The surface that this nanobody covers on its target, a DUF3846 domain-containing protein from Eubacteriales, is formed by helices and adjoining loops. It mixes acidic and basic side chains with a hydrophobic, partly aromatic stretch near the C-terminus. All structures and binding outcomes described here come from computation, and none has been measured.

Target sequence: MKKETTIKVLMVEPGEHPKEVTLDNNLDALQKAVSIGCEDQGLIEIIGLEDGICLLCNEEGKLLQLEGNRRVGDDIITGVFYILGEDGDGELTSLPQEAMDRYKERFGEPKRYTQSEIDKAMVMRFFYG

Starting nanobody sequence: EVQLVESGGGLVRAGGSLRLSCAASLRSPSLIIFTMGWFRQDPGKEREFVAAINRLSGSTSYPDSVKGRFTISKDNARNAVYLQMNNLKPEDTAVYYCAVITYDTARHQWGNYWGQGTQVTVSS

Structure prediction before any mutation:
């Protein structure tokens, strides 16, 4: 099956309103996309949100002490993250427009997080989640 | 693999103090201790978060029930954390568990580990 070579996704940066961006759909480009502001290129983490939709972020964001971005479930994601699609074969795809609009509204209000709030959320995720 | 050893539990009168210690032993050089903390559990209840400290930043967290009375501190050289518990109340009676969040740099995996627990009993 032919996969998308570029994908339209929602970019969410700490302290910023979300915006639609286009990413190259390959591992190197995805790793670069989550490593904005980092000295070294990081590893990606993919978190399922709902059927056909997932979140892409830096696997080591908390270890690197990246800025708190948004609360997602029981966790506070640090650093930039992206909302994107996922097909039935596990391939990453463009985010459908209805989801683009929903997630823009959901993440429209940037918030600041203290290190204590981020650390507590991680404790809750790892020990209660 | 991580081994956690708690100590310092015991019997104390209300209003008294205890200091808990927890030392971590890492079997792998690729493991990083990220966060260490304390939980407690009464019989028949779920474990309750008590305190945590981020080893890198030194940031601490506490629930309102212990804030101002309990203080967590660390000794990175010994891979240890301490819980200073002051002004103890009968409702602080519980088994106290040390816990750790780790990151394995070779496997790129987060993990968590628990100690065996130490009993704290606060009498009226």
């Amino acid at each position: 099956m032919k996969k998308e070579t570029t994908i339209k996704v929602l970019m969410v940066e700490p302290g910023e309103h979300p915006k639609e961006v286009t990413l190259d759909n390959n591992l190197d480009a995805l790793q670069k996309a989550v490593s904005i502001g980092c000295e070294d290129q990081g590893l990606i983490e993919i978190i399922g949100l709902e059927d056909g939709i997932c979140l892409l972020c830096n696997e080591e964001g908390k270890l690197l002490q990246l800025e708190g971005n948004r609360r997602v479930g029981d966790d506070i994601i640090t650093g930039v993250f992206y909302i994107l699609g996922e097909d039935g074969d596990g391939e990453l795809t463009s985010l459908p427009q209805e989801a683009m609009d929903r997630y823009k509204e959901r993440f429209g209000e940037p918030k600041r997080y203290t290190q204590s709030e981020i650390d507590k959320a991680m404790v809750m995720r790892f020990f209660y989640g | 693999e991580v081994q956690l050893v708690e100590s310092g539990g015991g019997l104390v009168r209300a209003g008294g103090s205890l200091r808990l210690s927890c030392a971590a032993s890492l079997r792998s050089p690729s493991l990083i201790i990220f966060t260490m903390g304390w939980f407690r559990q009464d019989p028949g209840k779920e474990r309750e978060f008590v305190a945590a400290i981020n080893r890198l930043s030194g940031s601490t967290s506490y629930p309102d029930s212990v804030k101002g009375r309990f203080t967590i501190s660390k000794d990175n050289a010994r891979n240890a954390v301490y819980l200073q518990m002051n002004n103890l109340k009968p409702e602080d009676t519980a088994v106290y568990y040390c816990a750790v969040i780790t990151y394995d740099t070779a496997r790129h995996q987060w993990g968590n580990y628990w100690g065996q627990g130490t009993q704290v009993t606060v009498s009226s």

Residues are numbered sequentially along each chain, without an antibody numbering scheme. In the starting model, the nanobody's CDR1 lies against target K62, L63 and M122, while CDR2 meets L63, Q115, S116 and D119. CDR3 reaches from target L43, E59 and E60 across to F126 and F127, and the framework covers V123, F127 and Y128. Each mutant carries one replacement in the nanobody and is compared with the running best, initially the starting design.

## Mutant I101R

The CDR3 replacement I101R is computed to be strongly unfavorable. Isoleucine packs against a hydrophobic cluster of target M122, V123, F126 and F127. Arginine keeps most of these neighbors but leaves V123, and nanobody W110 and N112 both lose their packing on F126. The likely cost is a charged group placed among nonpolar side chains with no compensating partner, together with the disturbance to nearby packing. The starting design remains the running best.

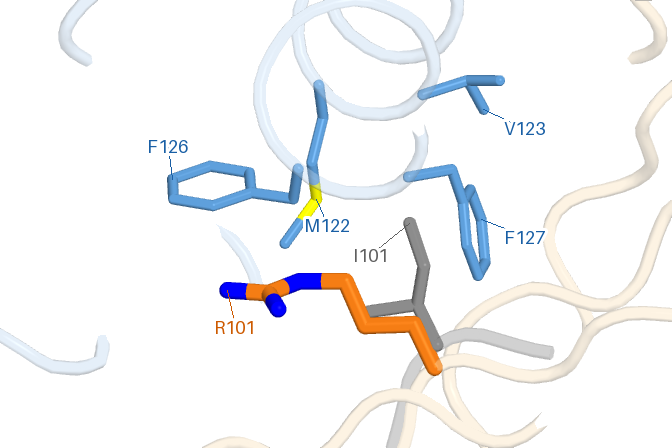
I101R beside target M122, V123, F126 and F127, with the old side chain in gray, the new one in orange and target residues in blue. These views use one predicted model apiece and draw its polar contacts as dashes; the description keeps to bonds found in a majority of the models.

## Mutant F34L

In CDR1, F34L is computed to be favorable. Phenylalanine rests on target K62, L63 and M122, whereas leucine keeps K62 and M122 and gives up L63. Since no contact is gained, the contacts alone do not explain the improvement. A smaller, more flexible hydrophobic side chain may simply fit more easily between the methionine and the aliphatic stem of the lysine. The F34L mutant becomes the running best.

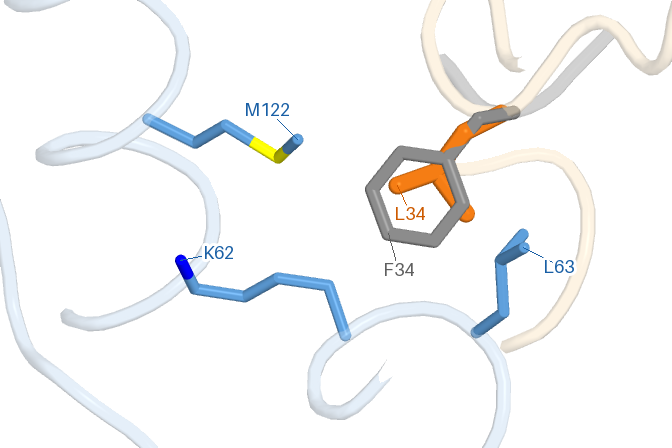
F34L with target K62, L63 and M122.

## Mutant W110Y

W110Y, in CDR3, is computed to be highly unfavorable. In the running best, tryptophan donates a hydrogen bond to the backbone of target E59 and packs on K62, M122 and F126. Tyrosine preserves the hydrogen bond and the contacts with K62 and F126, but no longer reaches M122. Nearby, nanobody L34 shifts from M122 to L63, and L56 from L63 to Q65. The hydrogen bond therefore seems insufficient without the size and shape of the indole ring. W110 is retained.

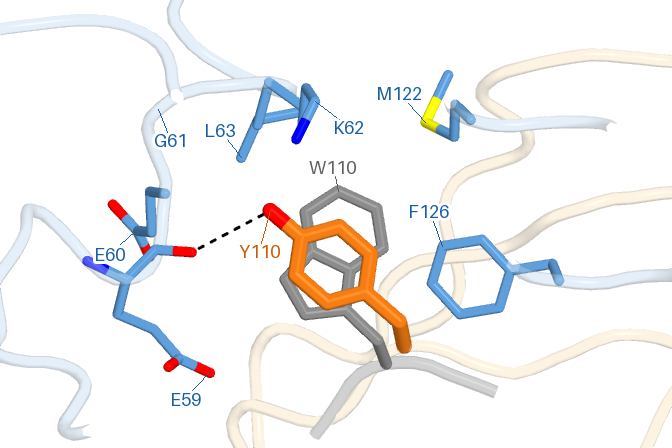
W110Y among target E59, E60, G61, K62, L63, M122 and F126.

## Mutant Y103F

Removing a hydroxyl from CDR3 with Y103F is computed to be unfavorable. Tyrosine hydrogen-bonds to target E59 and E60 while packing against both and against L63. Phenylalanine keeps the packing but cannot form the bonds, and a new hydrogen bond from nanobody H108 to E59 does not make up the difference. This suggests that the acidic patch is best met by a ring that also carries a donor. Y103 stays.

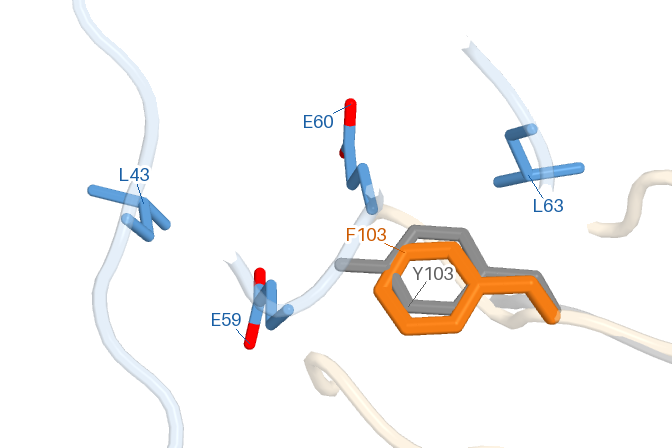
Y103F near target L43, E59, E60 and L63.

## Mutant N54K

For N54K in CDR2, the computed effect is strongly unfavorable. Asparagine packs against target D119 and hydrogen-bonds to it. Lysine might seem a natural partner for aspartate, but the mutant cannot be placed reliably on the target, so its contacts are unknown. One possibility is that lysine is too long for a space that suits a short amide. The running best keeps N54.

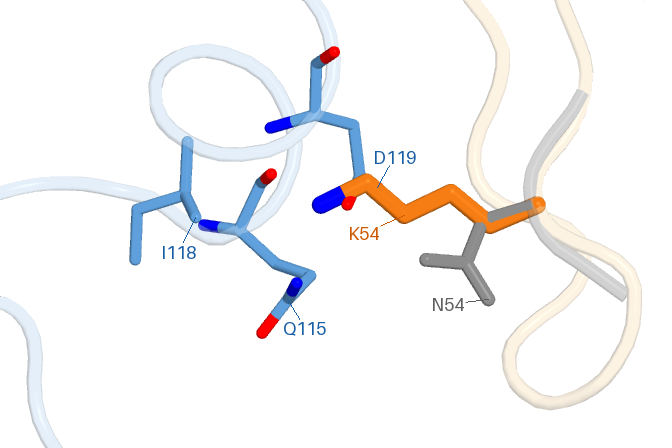
N54K, with the mutant laid onto the earlier design's pose, near target Q115, I118 and D119.

## Mutant S61R

Another CDR2 replacement, S61R, is computed to be very unfavorable. Serine only grazes target S116 and K120. Arginine packs against K120, bringing two positive charges close together. The backbone hydrogen bonds linking nanobody R47 to target Y128 and nanobody T60 to target S116 also disappear. Charge repulsion and added bulk probably unsettle this side of the interface, and the replacement is dropped.

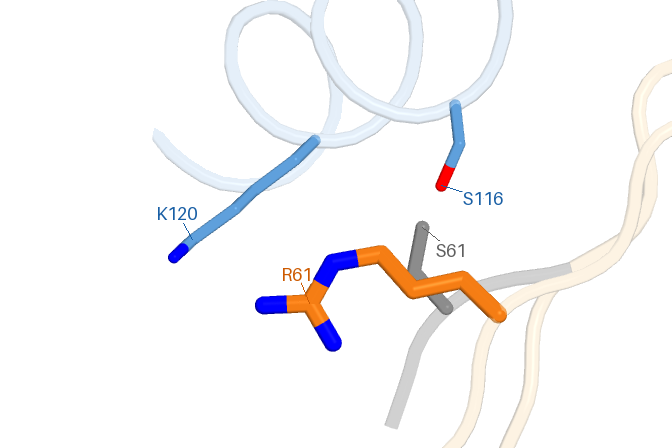
S61R next to target S116 and K120.

## Mutant H108F

H108F, in CDR3, is computed to be essentially neutral. Histidine and phenylalanine both lie against target L43, so either ring appears to serve. Elsewhere, nanobody S61 gains a hydrogen bond to target S116, while Y103 loses its bond to E59. Because Y103 keeps its bond to E60, that may be the more valuable of its polar contacts. The running best is unchanged.

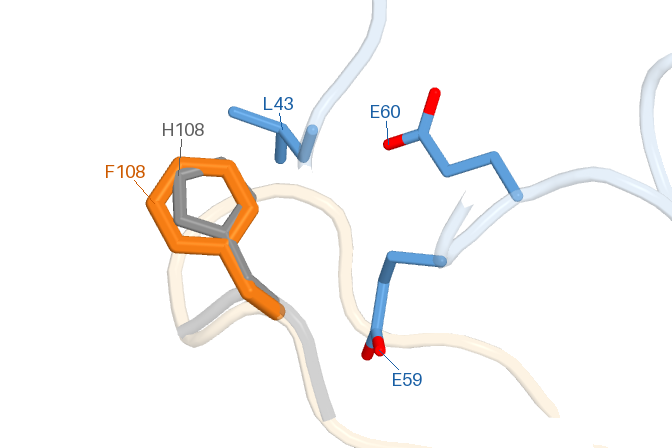
H108F with target L43, E59 and E60.

## Mutant S59R

The computed outcome of S59R, in CDR2, is unfavorable. Serine packs on target Q115 and hydrogen-bonds to D119. Arginine keeps the packing, forms a salt bridge with D119 and adds hydrogen bonds to Q65 and Q115. Against these gains, nanobody T60 loses its backbone hydrogen bond to target S116, and F49 and I101 lose packing on M124 and V123, respectively. Accommodating and desolvating the long charged side chain may cost more than its new bonds return. S59 is kept.

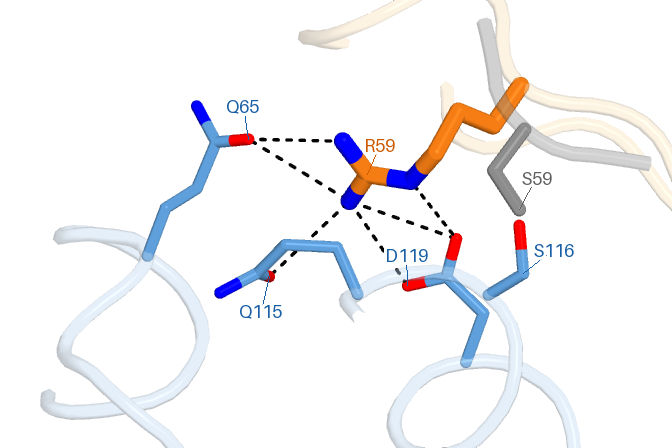
S59R among target Q65, Q115, S116 and D119.

## Mutant V100Y

Enlarging a CDR3 side chain with V100Y makes no appreciable computed difference. Valine is only in marginal contact with target F127, and the same is true of tyrosine. The added ring finds nothing new to pack against, which suggests that this position contributes little to recognition. The replacement is not carried forward.

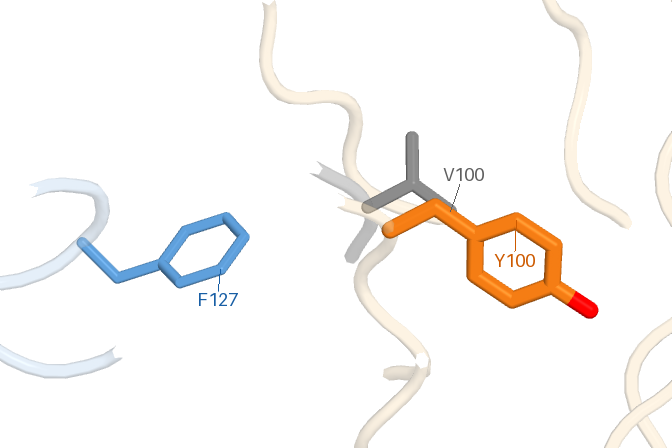
V100Y near target F127.

## Mutant W110F

W110F, in CDR3, is computed to be strongly unfavorable. Of tryptophan's partners on the target, phenylalanine keeps only F126, losing the packing on K62 and M122 and the hydrogen bond to the E59 backbone. Nanobody Y103 also loses its bond to target E60. Tyrosine and phenylalanine thus both fare badly, although only one of them keeps the backbone bond. Their shared shortcoming is probably a single ring too small to span the site. W110 again stays.

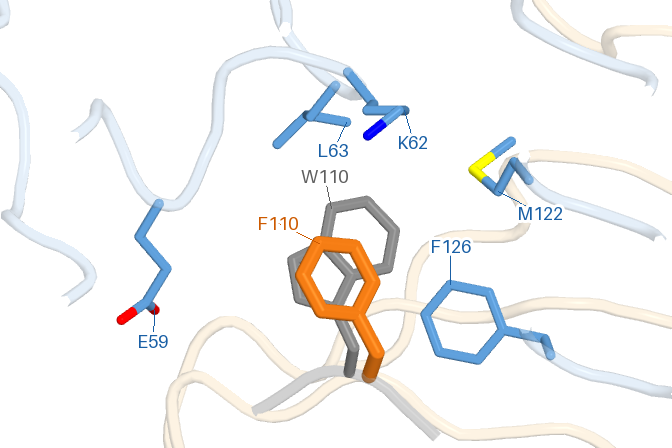
W110F among target E59, K62, L63, M122 and F126.

## Mutant S57V

In CDR2, S57V is computed to be about neutral. Serine sits at the fringe of target Q65, Q115 and D119. Valine packs on Q65, and nanobody S61 picks up a hydrogen bond to the backbone of target S116. A small nonpolar contact on this polar rim apparently adds little, and the running best keeps serine.

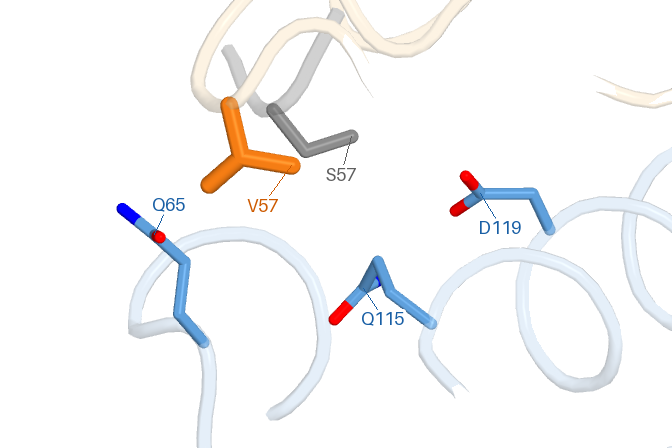
S57V beside target Q65, Q115 and D119.

## Mutant S59K

Lysine in CDR2, introduced by S59K, is computed to be highly unfavorable. It still packs on target Q115, but loses serine's hydrogen bond to D119 and forms no salt bridge in its place. Both long cationic side chains tried here do worse than serine, which points to a preference for a small, uncharged residue. Arginine may suffer less because it finds polar partners that lysine does not. The replacement is set aside.

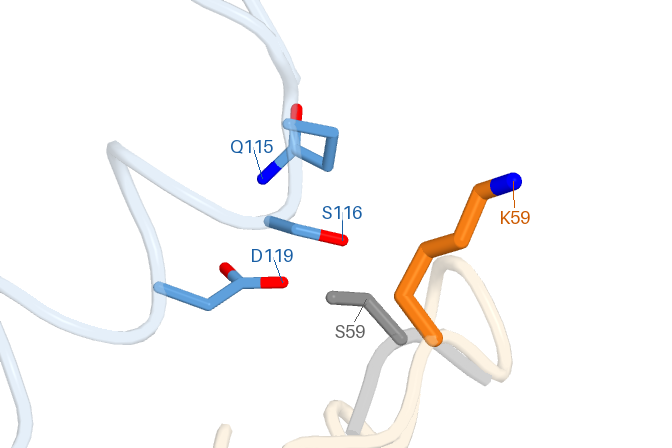
S59K with target Q115, S116 and D119.

## Mutant L56A

Shortening a CDR2 side chain with L56A is computed to be unfavorable. Leucine packs against target L63, whereas alanine falls short of it and merely brushes Q65. With no other contact changing, the lost hydrophobic packing between the leucines is the likely cause. L56 remains in the running best.

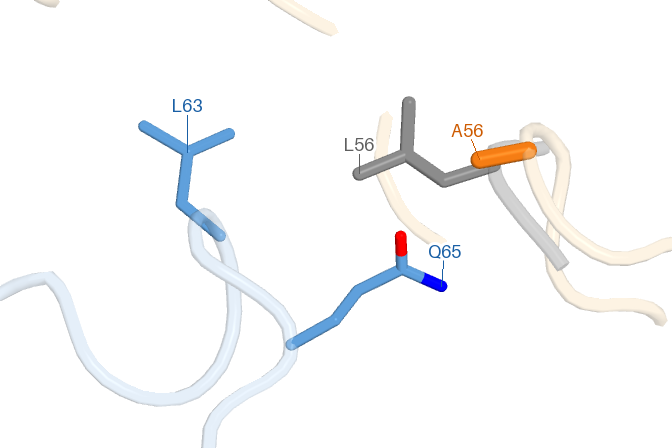
L56A near target L63 and Q65.

## Mutant T35D

T35D, in CDR1, leaves the computed outcome about the same. Threonine makes only a glancing contact with target V123, and aspartate packs against it without gaining a polar partner. Surrounding contacts are reshuffled: nanobody A52 and L56 gain packing on target V123 and Q65, for example, while W110 loses M122 and T60 loses its backbone bond to S116. The gains and losses may roughly cancel, and the replacement is not adopted.

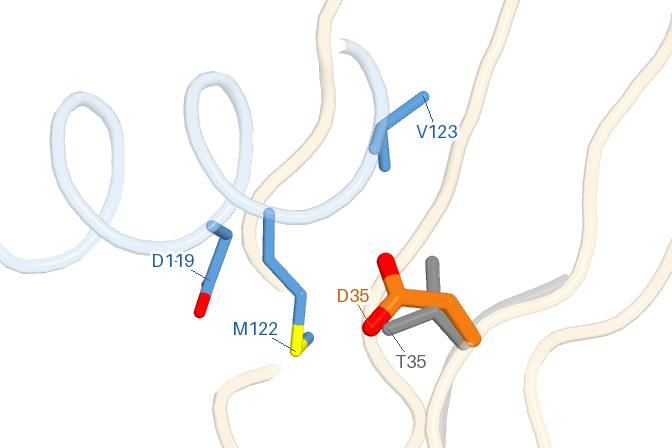
T35D beside target D119, M122 and V123.

## Mutant T35L

At the same CDR1 position, T35L is computed to be favorable. Where threonine scarcely reaches the target, leucine packs on D119 and M122. Nanobody L56 also gains packing on target Q65, and S61 a hydrogen bond to S116. The improvement comes despite the loss of some packing by F49 and I101 and of the hydrogen bond from S59 to D119. Leucine probably fills space beside M122 that neither threonine nor aspartate occupies. This mutant becomes the running best.

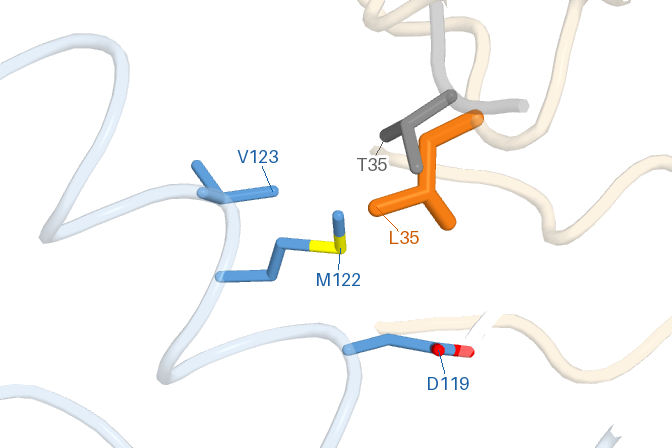
T35L beside target D119, M122 and V123.

## What the target asks of a binder

The best design overall is F34L+T35L. It is computed to be much more favorable than the starting nanobody, and its interface is predicted with confidence.

Final nanobody sequence: EVQLVESGGGLVRAGGSLRLSCAASLRSPSLIILLMGWFRQDPGKEREFVAAINRLSGSTSYPDSVKGRFTISKDNARNAVYLQMNNLKPEDTAVYYCAVITYDTARHQWGNYWGQGTQVTVSS

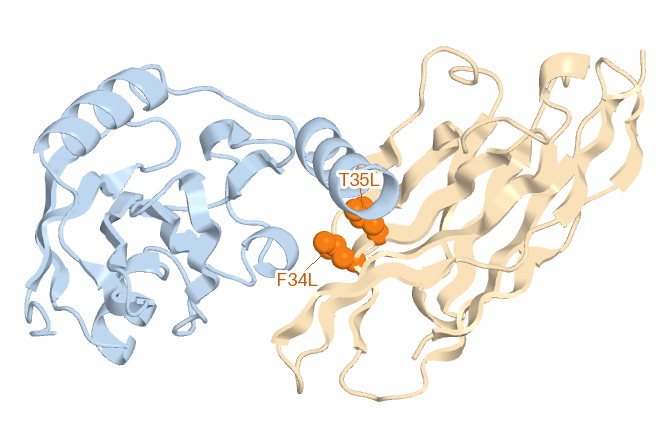
The whole final complex, with the target in pale blue, the nanobody in pale orange and the replaced side chains L34 and L35 as orange spheres.

The predictions favor close hydrophobic packing around target M122, F126 and F127. On the nanobody, this means leucines at positions 34 and 35, a nonpolar residue such as isoleucine at 101, and tryptophan at 110, whose indole spans K62, M122 and F126 while bonding to the E59 backbone. Position 56 needs enough hydrophobic reach to meet target L63. Framework residues F39, F49 and W114 complete the modelled cover of V123, F127 and Y128, although no mutant tests them.

On the polar parts of the target, the predictions favor neutral hydrogen-bonding side chains: nanobody Y103 against E59 and E60, N54 against D119, and serines at 59 and 61 beside Q115 and S116. Positions 57, 100 and 108 tolerate the replacements tried but gain nothing from them.

The changes predicted to weaken binding are a smaller ring at 110, a shortened side chain at 56, removal of the hydroxyl at 103, and long positive side chains at 54, 59, 61 or 101. Even beside the acidic target residue D119, the computed preference is for a side chain that fits the space over one that offers the opposite charge.